# Nanobody mutations against 6-phosphogluconate dehydrogenase (decarboxylating)

Target sequence: MLSLPSHLCTVVNQDGAAVLDVSRNQISTLNSTGGFVWERLQQGQTVEEIIRGLANESNTDLAIVERGVQAFLEQLKSERLLSI

Starting nanobody (both chains numbered sequentially): QVQLVESGGGSVQAGGSLRLSCAASGQTLILAVVGWFRQAPGKEREGVAALSLAIIRPYYADSVKGRFTVSLDNAKNTVYLQMNSLKPEDTALYYCAATFRYPRDPLDPSNYDYWGQGTQVTVSA

Predicted complex (target, then binder):
Amino acid sequence: MLSLPSHLCTVVNQDGAAVLDVSRNQISTLNSTGGFVWERLQQGQTVEEIIRGLANESNTDLAIVERGVQAFLEQLKSERLLSI
Amino acid sequence: QVQLVESGGGSVQAGGSLRLSCAASGQTLILAVVGWFRQAPGKEREGVAALSLAIIRPYYADSVKGRFTVSLDNAKNTVYLQMNSLKPEDTALYYCAATFRYPRDPLDPSNYDYWGQGTQVTVSA
């Protein structure tokens, strides 16, 4: 189960997102694709819903989008922005 | 599925600067990491710098830290390598590469799926 740490502060705009981890005083910058995924994780969407939404938004093959979203989730875990 | 085209190479005297560009096309929306690699004659290809794209984060080989900067122009789908304080040992054929996966070592060329054809950088003493 994916979960977002409660100590994060996020600003999202059309160019991406900035995520502040107040517990570590660390800022992570996300590009527009990263911001899209991050915002929907915060809204509680499932990974499957996010993949389908991004594929539709980008008019990109679903399998390619799935691979990219999974890679991003792994990066989020390594940066301590996502638990599991 | 992805094409990468490097540009910006050339000849420069030691201490000079060059900016390399890696323009990406095709199914680029979900690329995870773009890396810069170089190969001098008789040597193995080595990682120079990399940039993760979803969480924007640079990585540098020790030999270039403080001299080289990698950055993204998202509007142009282009990753740049700014090379300052160039040394003769920086002379090499420079490649950009990309992958859809988050590699454990962003500077390891075996982790990359797509490669450009390279651009020559020559630094004279």

All structures and binding effects described here were computed, and none was measured experimentally.

## Ile56Val, Arg57Ser and Phe100Met

Ile56Val, Arg57Ser and Phe100Met were together predicted to weaken binding relative to the baseline, the best design so far, here the starting nanobody. In CDR2, Ile56 had made a backbone hydrogen bond with target Thr29, and Arg57 a salt bridge with target Glu79. Phe100 in CDR3 had rested against target Ile64 and Arg67. Serine cannot form a salt bridge, which may have contributed, but the candidate could not be placed reliably and was discarded.

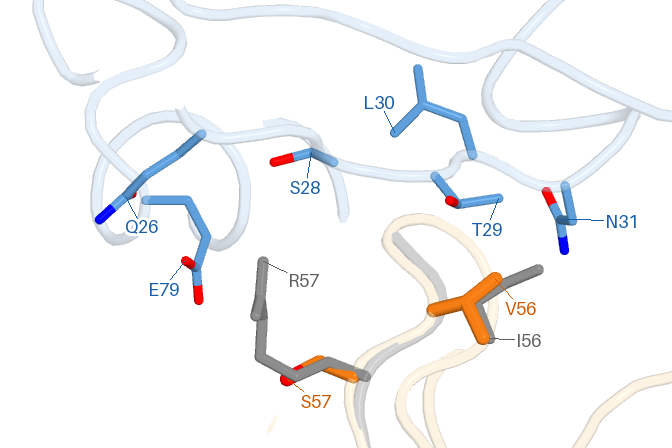
Ile56Val and Arg57Ser near target Thr29, Asn31 and Glu79, with old side chains gray, new ones orange and target residues blue. In every panel, a dashed line is a polar contact in that particular model; the description keeps to bonds found in a majority of the models.

## Leu29Ala and Leu53Asp

Leu29Ala with Leu53Asp gave a predicted loss and was not kept. Leu29 in CDR1 and Leu53 in CDR2 had made backbone hydrogen bonds to target Thr33 and Asn31, respectively, and Leu29 had also touched target Ser58. Removing hydrophobic bulk may have unsettled these loops, although no dependable pose emerged to show it.

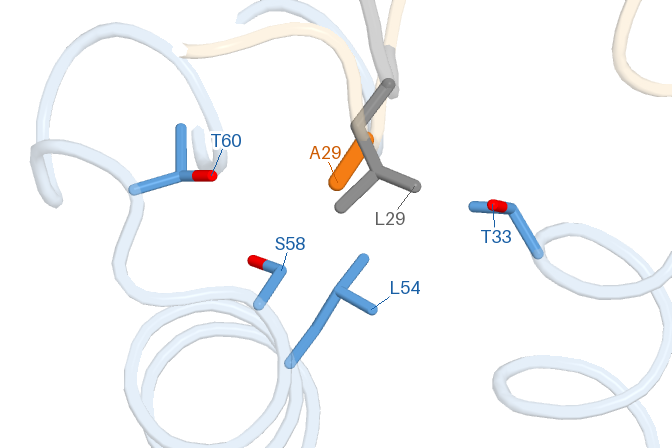
Leu29Ala beside target Thr33, Leu54, Ser58 and Thr60.

## Gln27Trp, Ile55Gln and Arg57His

The candidate carrying Gln27Trp, Ile55Gln and Arg57His was less likely to bind, by the model, and was dropped. Gln27 had only grazed target Ile64, whereas Ile55 had nestled among target Leu30, Phe72, Gln75 and Leu76. Polar glutamine plausibly suited that largely hydrophobic patch poorly, and mostly neutral histidine is a weak partner for target Glu79. The new contacts could not be determined.

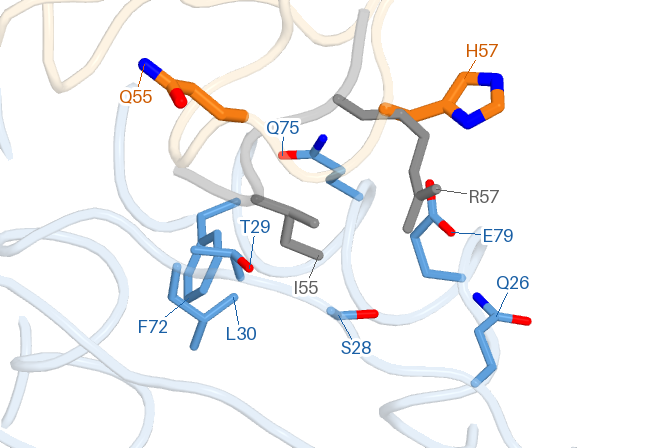
Ile55Gln and Arg57His laid onto the baseline pose, near target Leu30, Phe72, Gln75 and Glu79.

## Leu53Gln, Ala54Ser and Tyr102Val

Leu53Gln, Ala54Ser and Tyr102Val were expected to reduce affinity and were rejected. Ala54 had paired its backbone with target Asn31 and touched target Phe72, while Tyr102 had lain against target Gln75. The mutations made CDR2 more polar and removed an aromatic ring from CDR3, but an uncertain pose left the cause open.

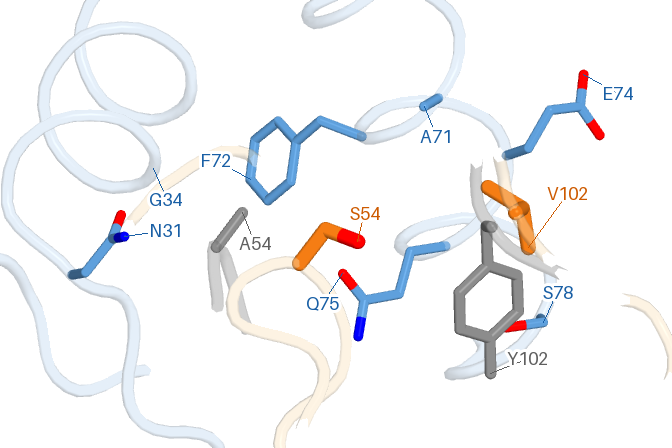
Ala54Ser and Tyr102Val superimposed on the baseline pose, near target Asn31, Phe72 and Gln75.

## Arg57Lys, Phe100Lys and Tyr102Leu

A predicted loss followed Arg57Lys, Phe100Lys and Tyr102Leu, so the baseline stood. Lys57 preserved the charge that had paired with target Glu79, while the other mutations removed the rings lying against target Ile64, Arg67 and Gln75. With no trustworthy placement, the loss could not be assigned to one mutation.

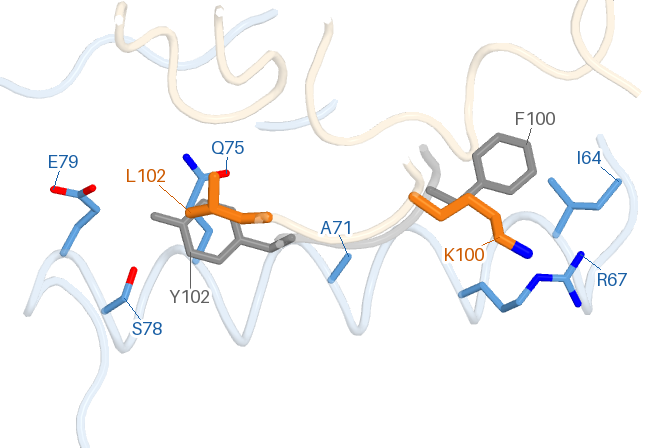
Tyr102Leu and Phe100Lys near target Ile64, Arg67, Ala71 and Gln75.

## Ser52Arg, Ile56Met and Arg101Lys

Ser52Arg, Ile56Met and Arg101Lys were predicted to weaken binding and were set aside. Ser52 had brushed target Gln75, Ile56 had leaned on target Asn31, and Arg101 had sat near the like charge of target Arg67. Lysine would not have relieved that repulsion, though the binding mode was too uncertain to explain the result.

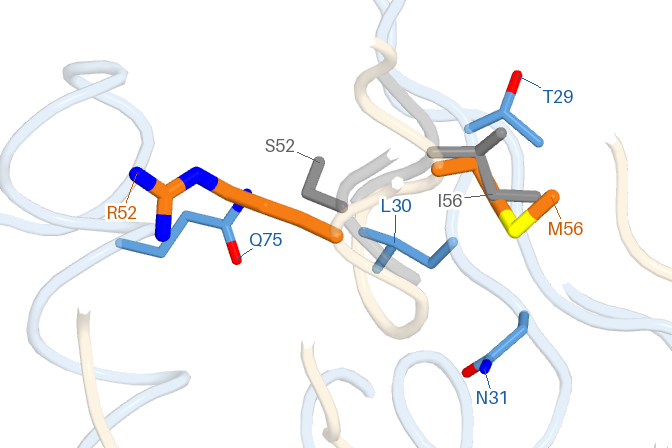
Ile56Met and Ser52Arg near target Thr29, Asn31 and Gln75.

## Arg57Glu and Tyr102Phe

Arg57Glu with Tyr102Phe was expected to lower affinity and was not retained. Glu57 replaced the salt-bridge partner of target Glu79 with a like charge, and Phe102 removed the hydroxyl from the ring beside target Gln75. Charge reversal seemed the likelier cause, but no reliable structure supported that inference.

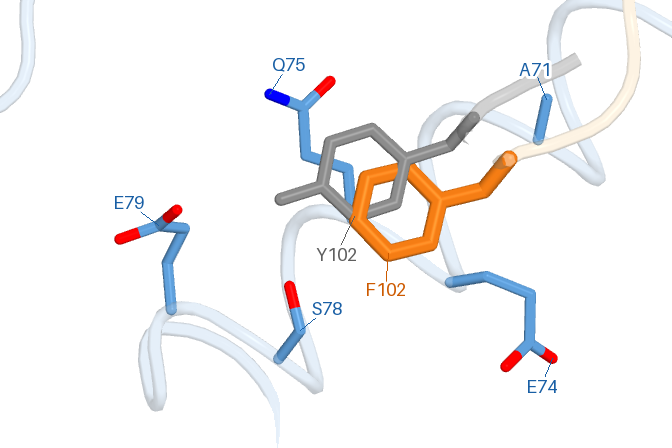
Tyr102Phe beside target Ala71, Glu74, Gln75 and Ser78.

## Leu29Ser, Ser52Glu and Ile55Val

The model rated Leu29Ser, Ser52Glu and Ile55Val together as less likely to bind, leaving the baseline unchanged. They shortened the side chain at target Ser58, added an acid near target Gln75 and trimmed the contact with the hydrophobic patch around target Phe72. Poorer packing was plausible, although the pose was unresolved.

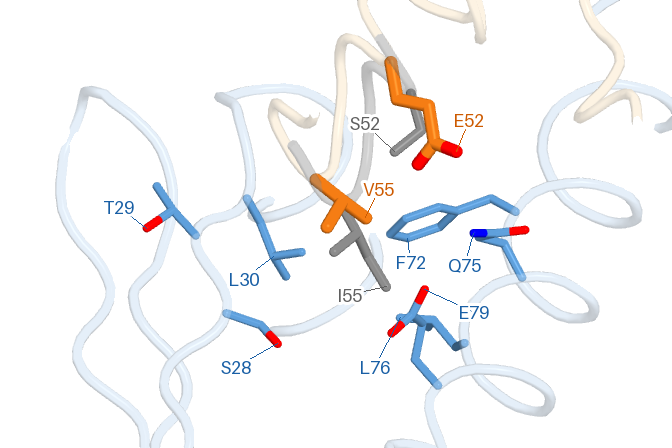
Ile55Val and Ser52Glu near target Leu30, Phe72, Gln75 and Leu76.

## Ile30Gly, Phe100Arg and Tyr102Leu

Ile30Gly, Phe100Arg and Tyr102Leu left predicted binding about the same and were not adopted. Ile30 in CDR1 had packed against target Ile64, Val65 and Gly68, whereas Gly30 only skimmed Ile64 and Gly68. Arg100 brought a like charge near target Arg67, and Leu102 maintained contact with target Gln75. Binder Leu29 exchanged target Ser58 for Leu54 and Thr60, which may have offset the lost packing.

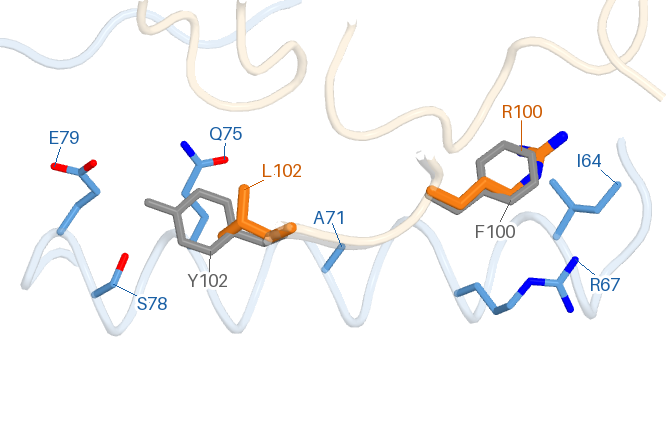
Tyr102Leu and Phe100Arg near target Ile64, Arg67 and Gln75.

## Ile55Thr, Phe100Trp and Arg101Lys

Ile55Thr, Phe100Trp and Arg101Lys produced a predicted loss and were discarded. Threonine placed a hydroxyl where Ile55 had met target Leu30, Phe72 and Leu76, tryptophan enlarged the ring beside target Ile64, and lysine kept a positive charge near target Arg67. The candidate had no well-defined pose from which to separate these effects.

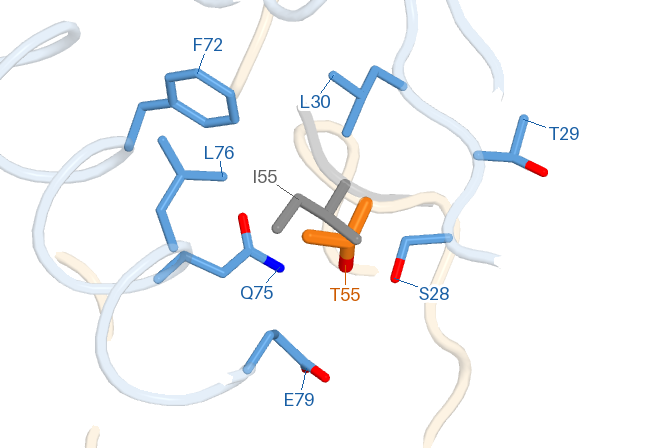
Ile55Thr laid onto the baseline pose, among target Leu30, Phe72, Gln75 and Leu76.

## Leu29Ser, Ile30Phe and Ile56Asn

Leu29Ser, Ile30Phe and Ile56Asn were expected to reduce affinity and were dropped. Phenylalanine may have been too bulky for the site of Ile30 against target Ile64, Val65 and Gly68. The other mutations replaced hydrophobic contacts at target Ser58 and Asn31 with polar side chains. The modelled complex was too doubtful to distinguish these explanations.

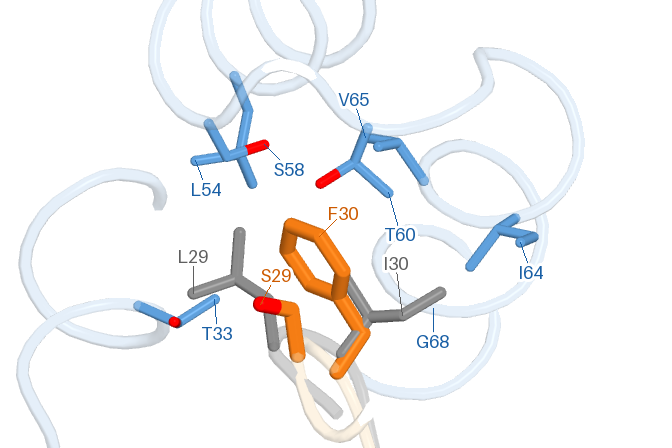
Ile30Phe and Leu29Ser near target Ser58, Ile64, Val65 and Gly68.

## Ala54Phe

Ala54Phe alone had little predicted effect on binding and was not carried forward. Phe54 kept the backbone bond with target Asn31 and the contact with Phe72, while also reaching Thr33, Gly34 and Gly68. Binder Ile30 gained a backbone bond to target Asn31 and a contact with Thr33, but ceded Val65 to binder Leu31, and binder Leu29 left target Ser58. Gains and losses apparently balanced.

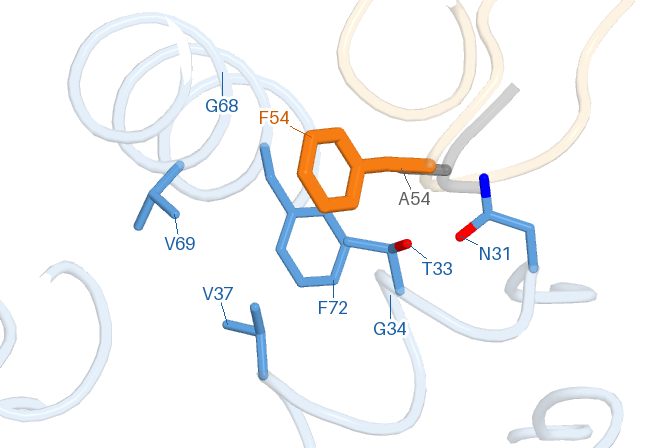
Ala54Phe among target Asn31, Thr33, Gly34, Gly68 and Phe72.

## Ser52Asn and Ala54Phe

Ser52Asn with Ala54Phe was predicted to weaken binding and was rejected. Because Ala54Phe alone had been neutral, the comparison implicated Asn52, at least alongside Phe54. Ser52 had made only marginal contact with target Gln75 and the candidate could not be positioned confidently, so the contacts offered no explanation.

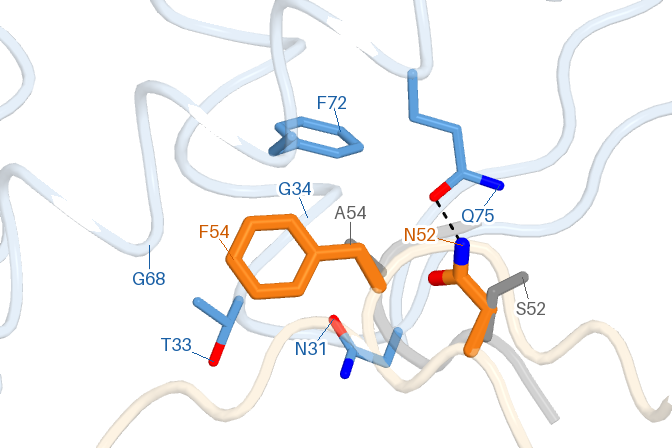
Ala54Phe and Ser52Asn near target Asn31, Gly68, Phe72 and Gln75.

## Ile55Thr

Ile55Thr on its own gave a predicted loss, and isoleucine was retained. No credible pose remained once the side chain contacting target Leu30, Phe72, Gln75 and Leu76 became smaller and polar. The patch probably required hydrophobic bulk, consistent with the candidates containing Gln55 or Val55.

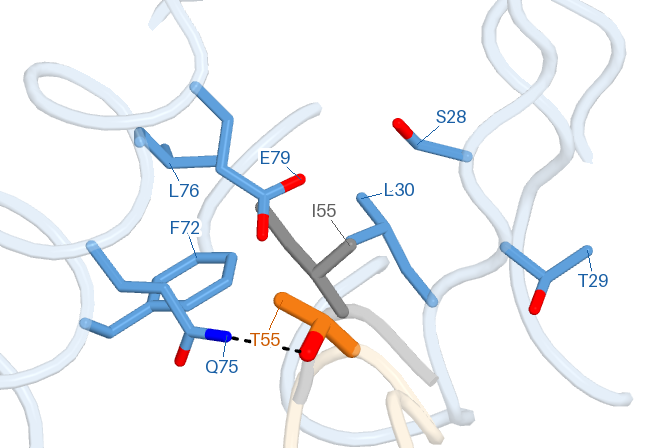
Ile55Thr among target Leu30, Phe72, Gln75 and Leu76.

## Leu53Val, Ile55Thr and Tyr102Val

Leu53Val, Ile55Thr and Tyr102Val made binding less likely, by the model, and were not kept. The valines shortened residues that had met target Asn31 and Gln75, and the pose was again indeterminate. Ile55Thr had been enough for a loss by itself, so little could be inferred about either valine.

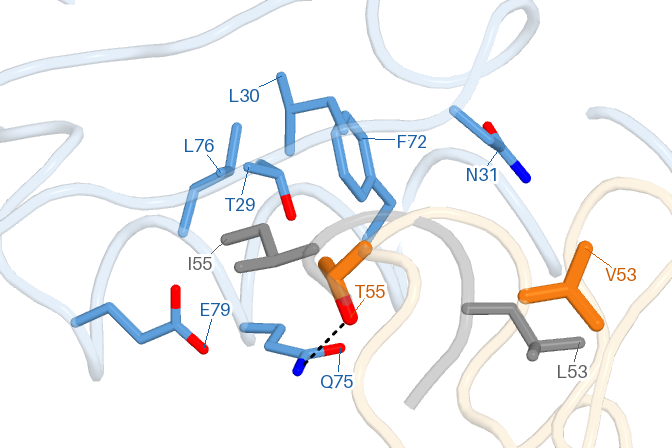
Ile55Thr and Leu53Val near target Leu30, Asn31, Phe72 and Leu76.

## Ile30Leu

Ile30Leu was predicted to strengthen binding and became the baseline. Ile30 had contacted target Ile64, Val65 and Gly68, whereas binder Leu30 kept Gly68 and reached Thr33, Leu54 and Val69. Binder Leu29 added contacts with target Leu54 and Thr60, and binder Asn74 formed a hydrogen bond to target Ser32. Leucine branches farther from the backbone than isoleucine, which presumably let the same volume fit better between the target helices.

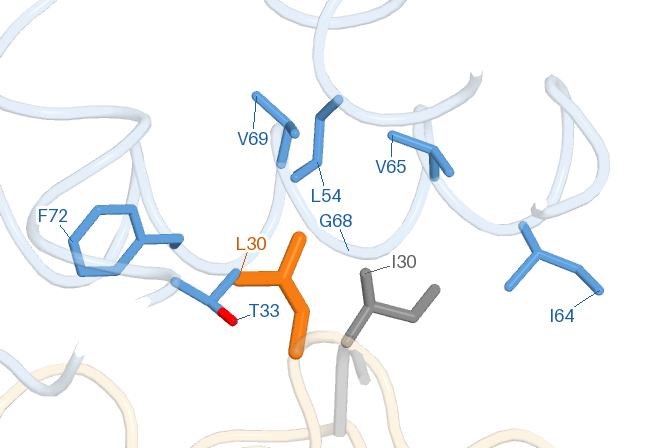
Ile30Leu among target Thr33, Leu54, Ile64, Val65, Gly68 and Val69.

## Ala54Phe and Phe100Arg

Ala54Phe and Phe100Arg, added to the Ile30Leu baseline, gave a large predicted gain and were both carried forward. Phe54 preserved the backbone bond with target Asn31 and extended its packing from Phe72 to Thr33 and Gly68. Phe100 had only grazed target Ala71 in this baseline, whereas Arg100 lay against Ile64 and Arg67, perhaps using its aliphatic stem despite the like charge.

Binder Leu30 picked up target Ile64, Ile55 gained a backbone bond to target Gln75, and Tyr102 reached target Glu74. Binder Leu29 lost target Leu54, Ser58 and Thr60. Each mutation had appeared in a neutral candidate with the starting background, so the gain may have depended on their pairing or on binder Leu30.

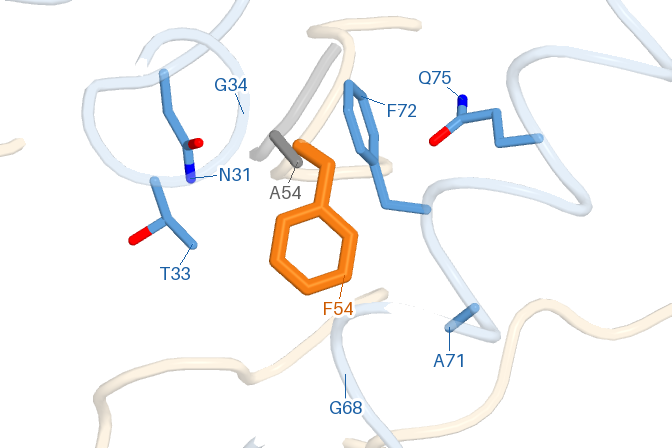
Ala54Phe among target Asn31, Thr33, Gly68, Ala71 and Phe72.

## Ser52Phe, Arg57Lys and Leu107Phe

Ser52Phe, Arg57Lys and Leu107Phe were expected to enhance affinity further and were adopted. Ser52 had formed a hydrogen bond to target Gln75 in this baseline, and Phe52 packed against that residue instead. Lys57 retained the packing and salt bridge with target Glu79 but lost arginine's hydrogen bond to Ser28, while binder Ile56 lost its packing against target Thr29. Neither residue at CDR3 position 107 touched the target steadily. The new aromatic contact may have helped, but the contacts did not clearly explain the gain.

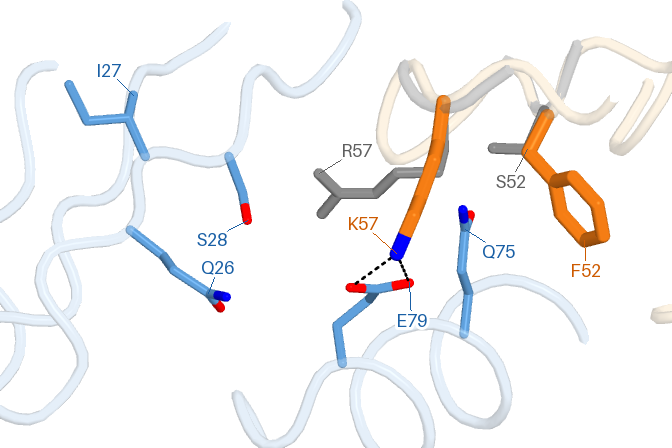
Arg57Lys and Ser52Phe near target Ser28, Gln75 and Glu79.

## Final design and target preferences

The best design combined Ile30Leu, Ser52Phe, Ala54Phe, Arg57Lys, Phe100Arg and Leu107Phe. It had a confidently modelled interface and was predicted to bind far better than the starting nanobody.

Final sequence: QVQLVESGGGSVQAGGSLRLSCAASGQTLLLAVVGWFRQAPGKEREGVAALFLFIIKPYYADSVKGRFTVSLDNAKNTVYLQMNSLKPEDTALYYCAATRRYPRDPFDPSNYDYWGQGTQVTVSA

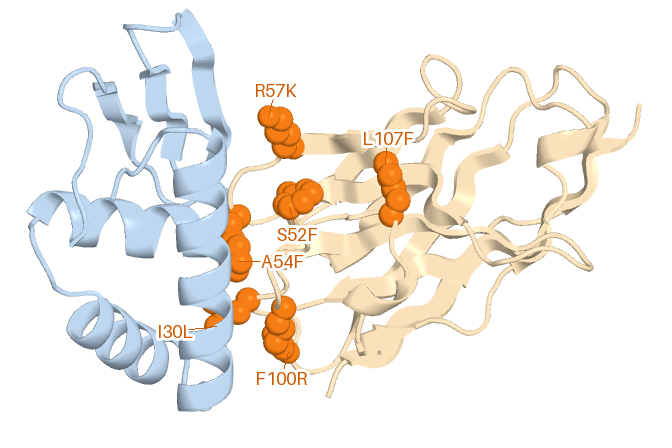
The final complex, with the target pale blue, the binder pale orange and side chains differing from the start as orange spheres.

The predictions favored an interface centered on CDR2, with the backbone of binder residues 53, 54 and 56 bonded to the target strand at Asn31 and Thr29. Hydrophobic side chains covered the adjoining surface: isoleucine at 55 against target Leu30, Phe72 and Leu76, and leucine at 30 against target Thr33, Ile64, Val65 and Gly68. In combination with other mutations, they favored phenylalanine at 54 over target Gly68 and Phe72, phenylalanine at 52 against Gln75, and arginine at 100 along Ile64 and Arg67. A positive residue at 57 paired with target Glu79, and Tyr102 lay along target Ala71, Glu74 and Gln75 with a hydrogen bond to Ser78.

The clearest change to avoid was a smaller, polar residue at binder position 55, followed by asparagine at 52 alongside Phe54. The predictions also disfavored candidates that removed the positive charge at 57, shortened Leu29, or replaced Leu53 or Ile56, although those mutations were examined only in combination.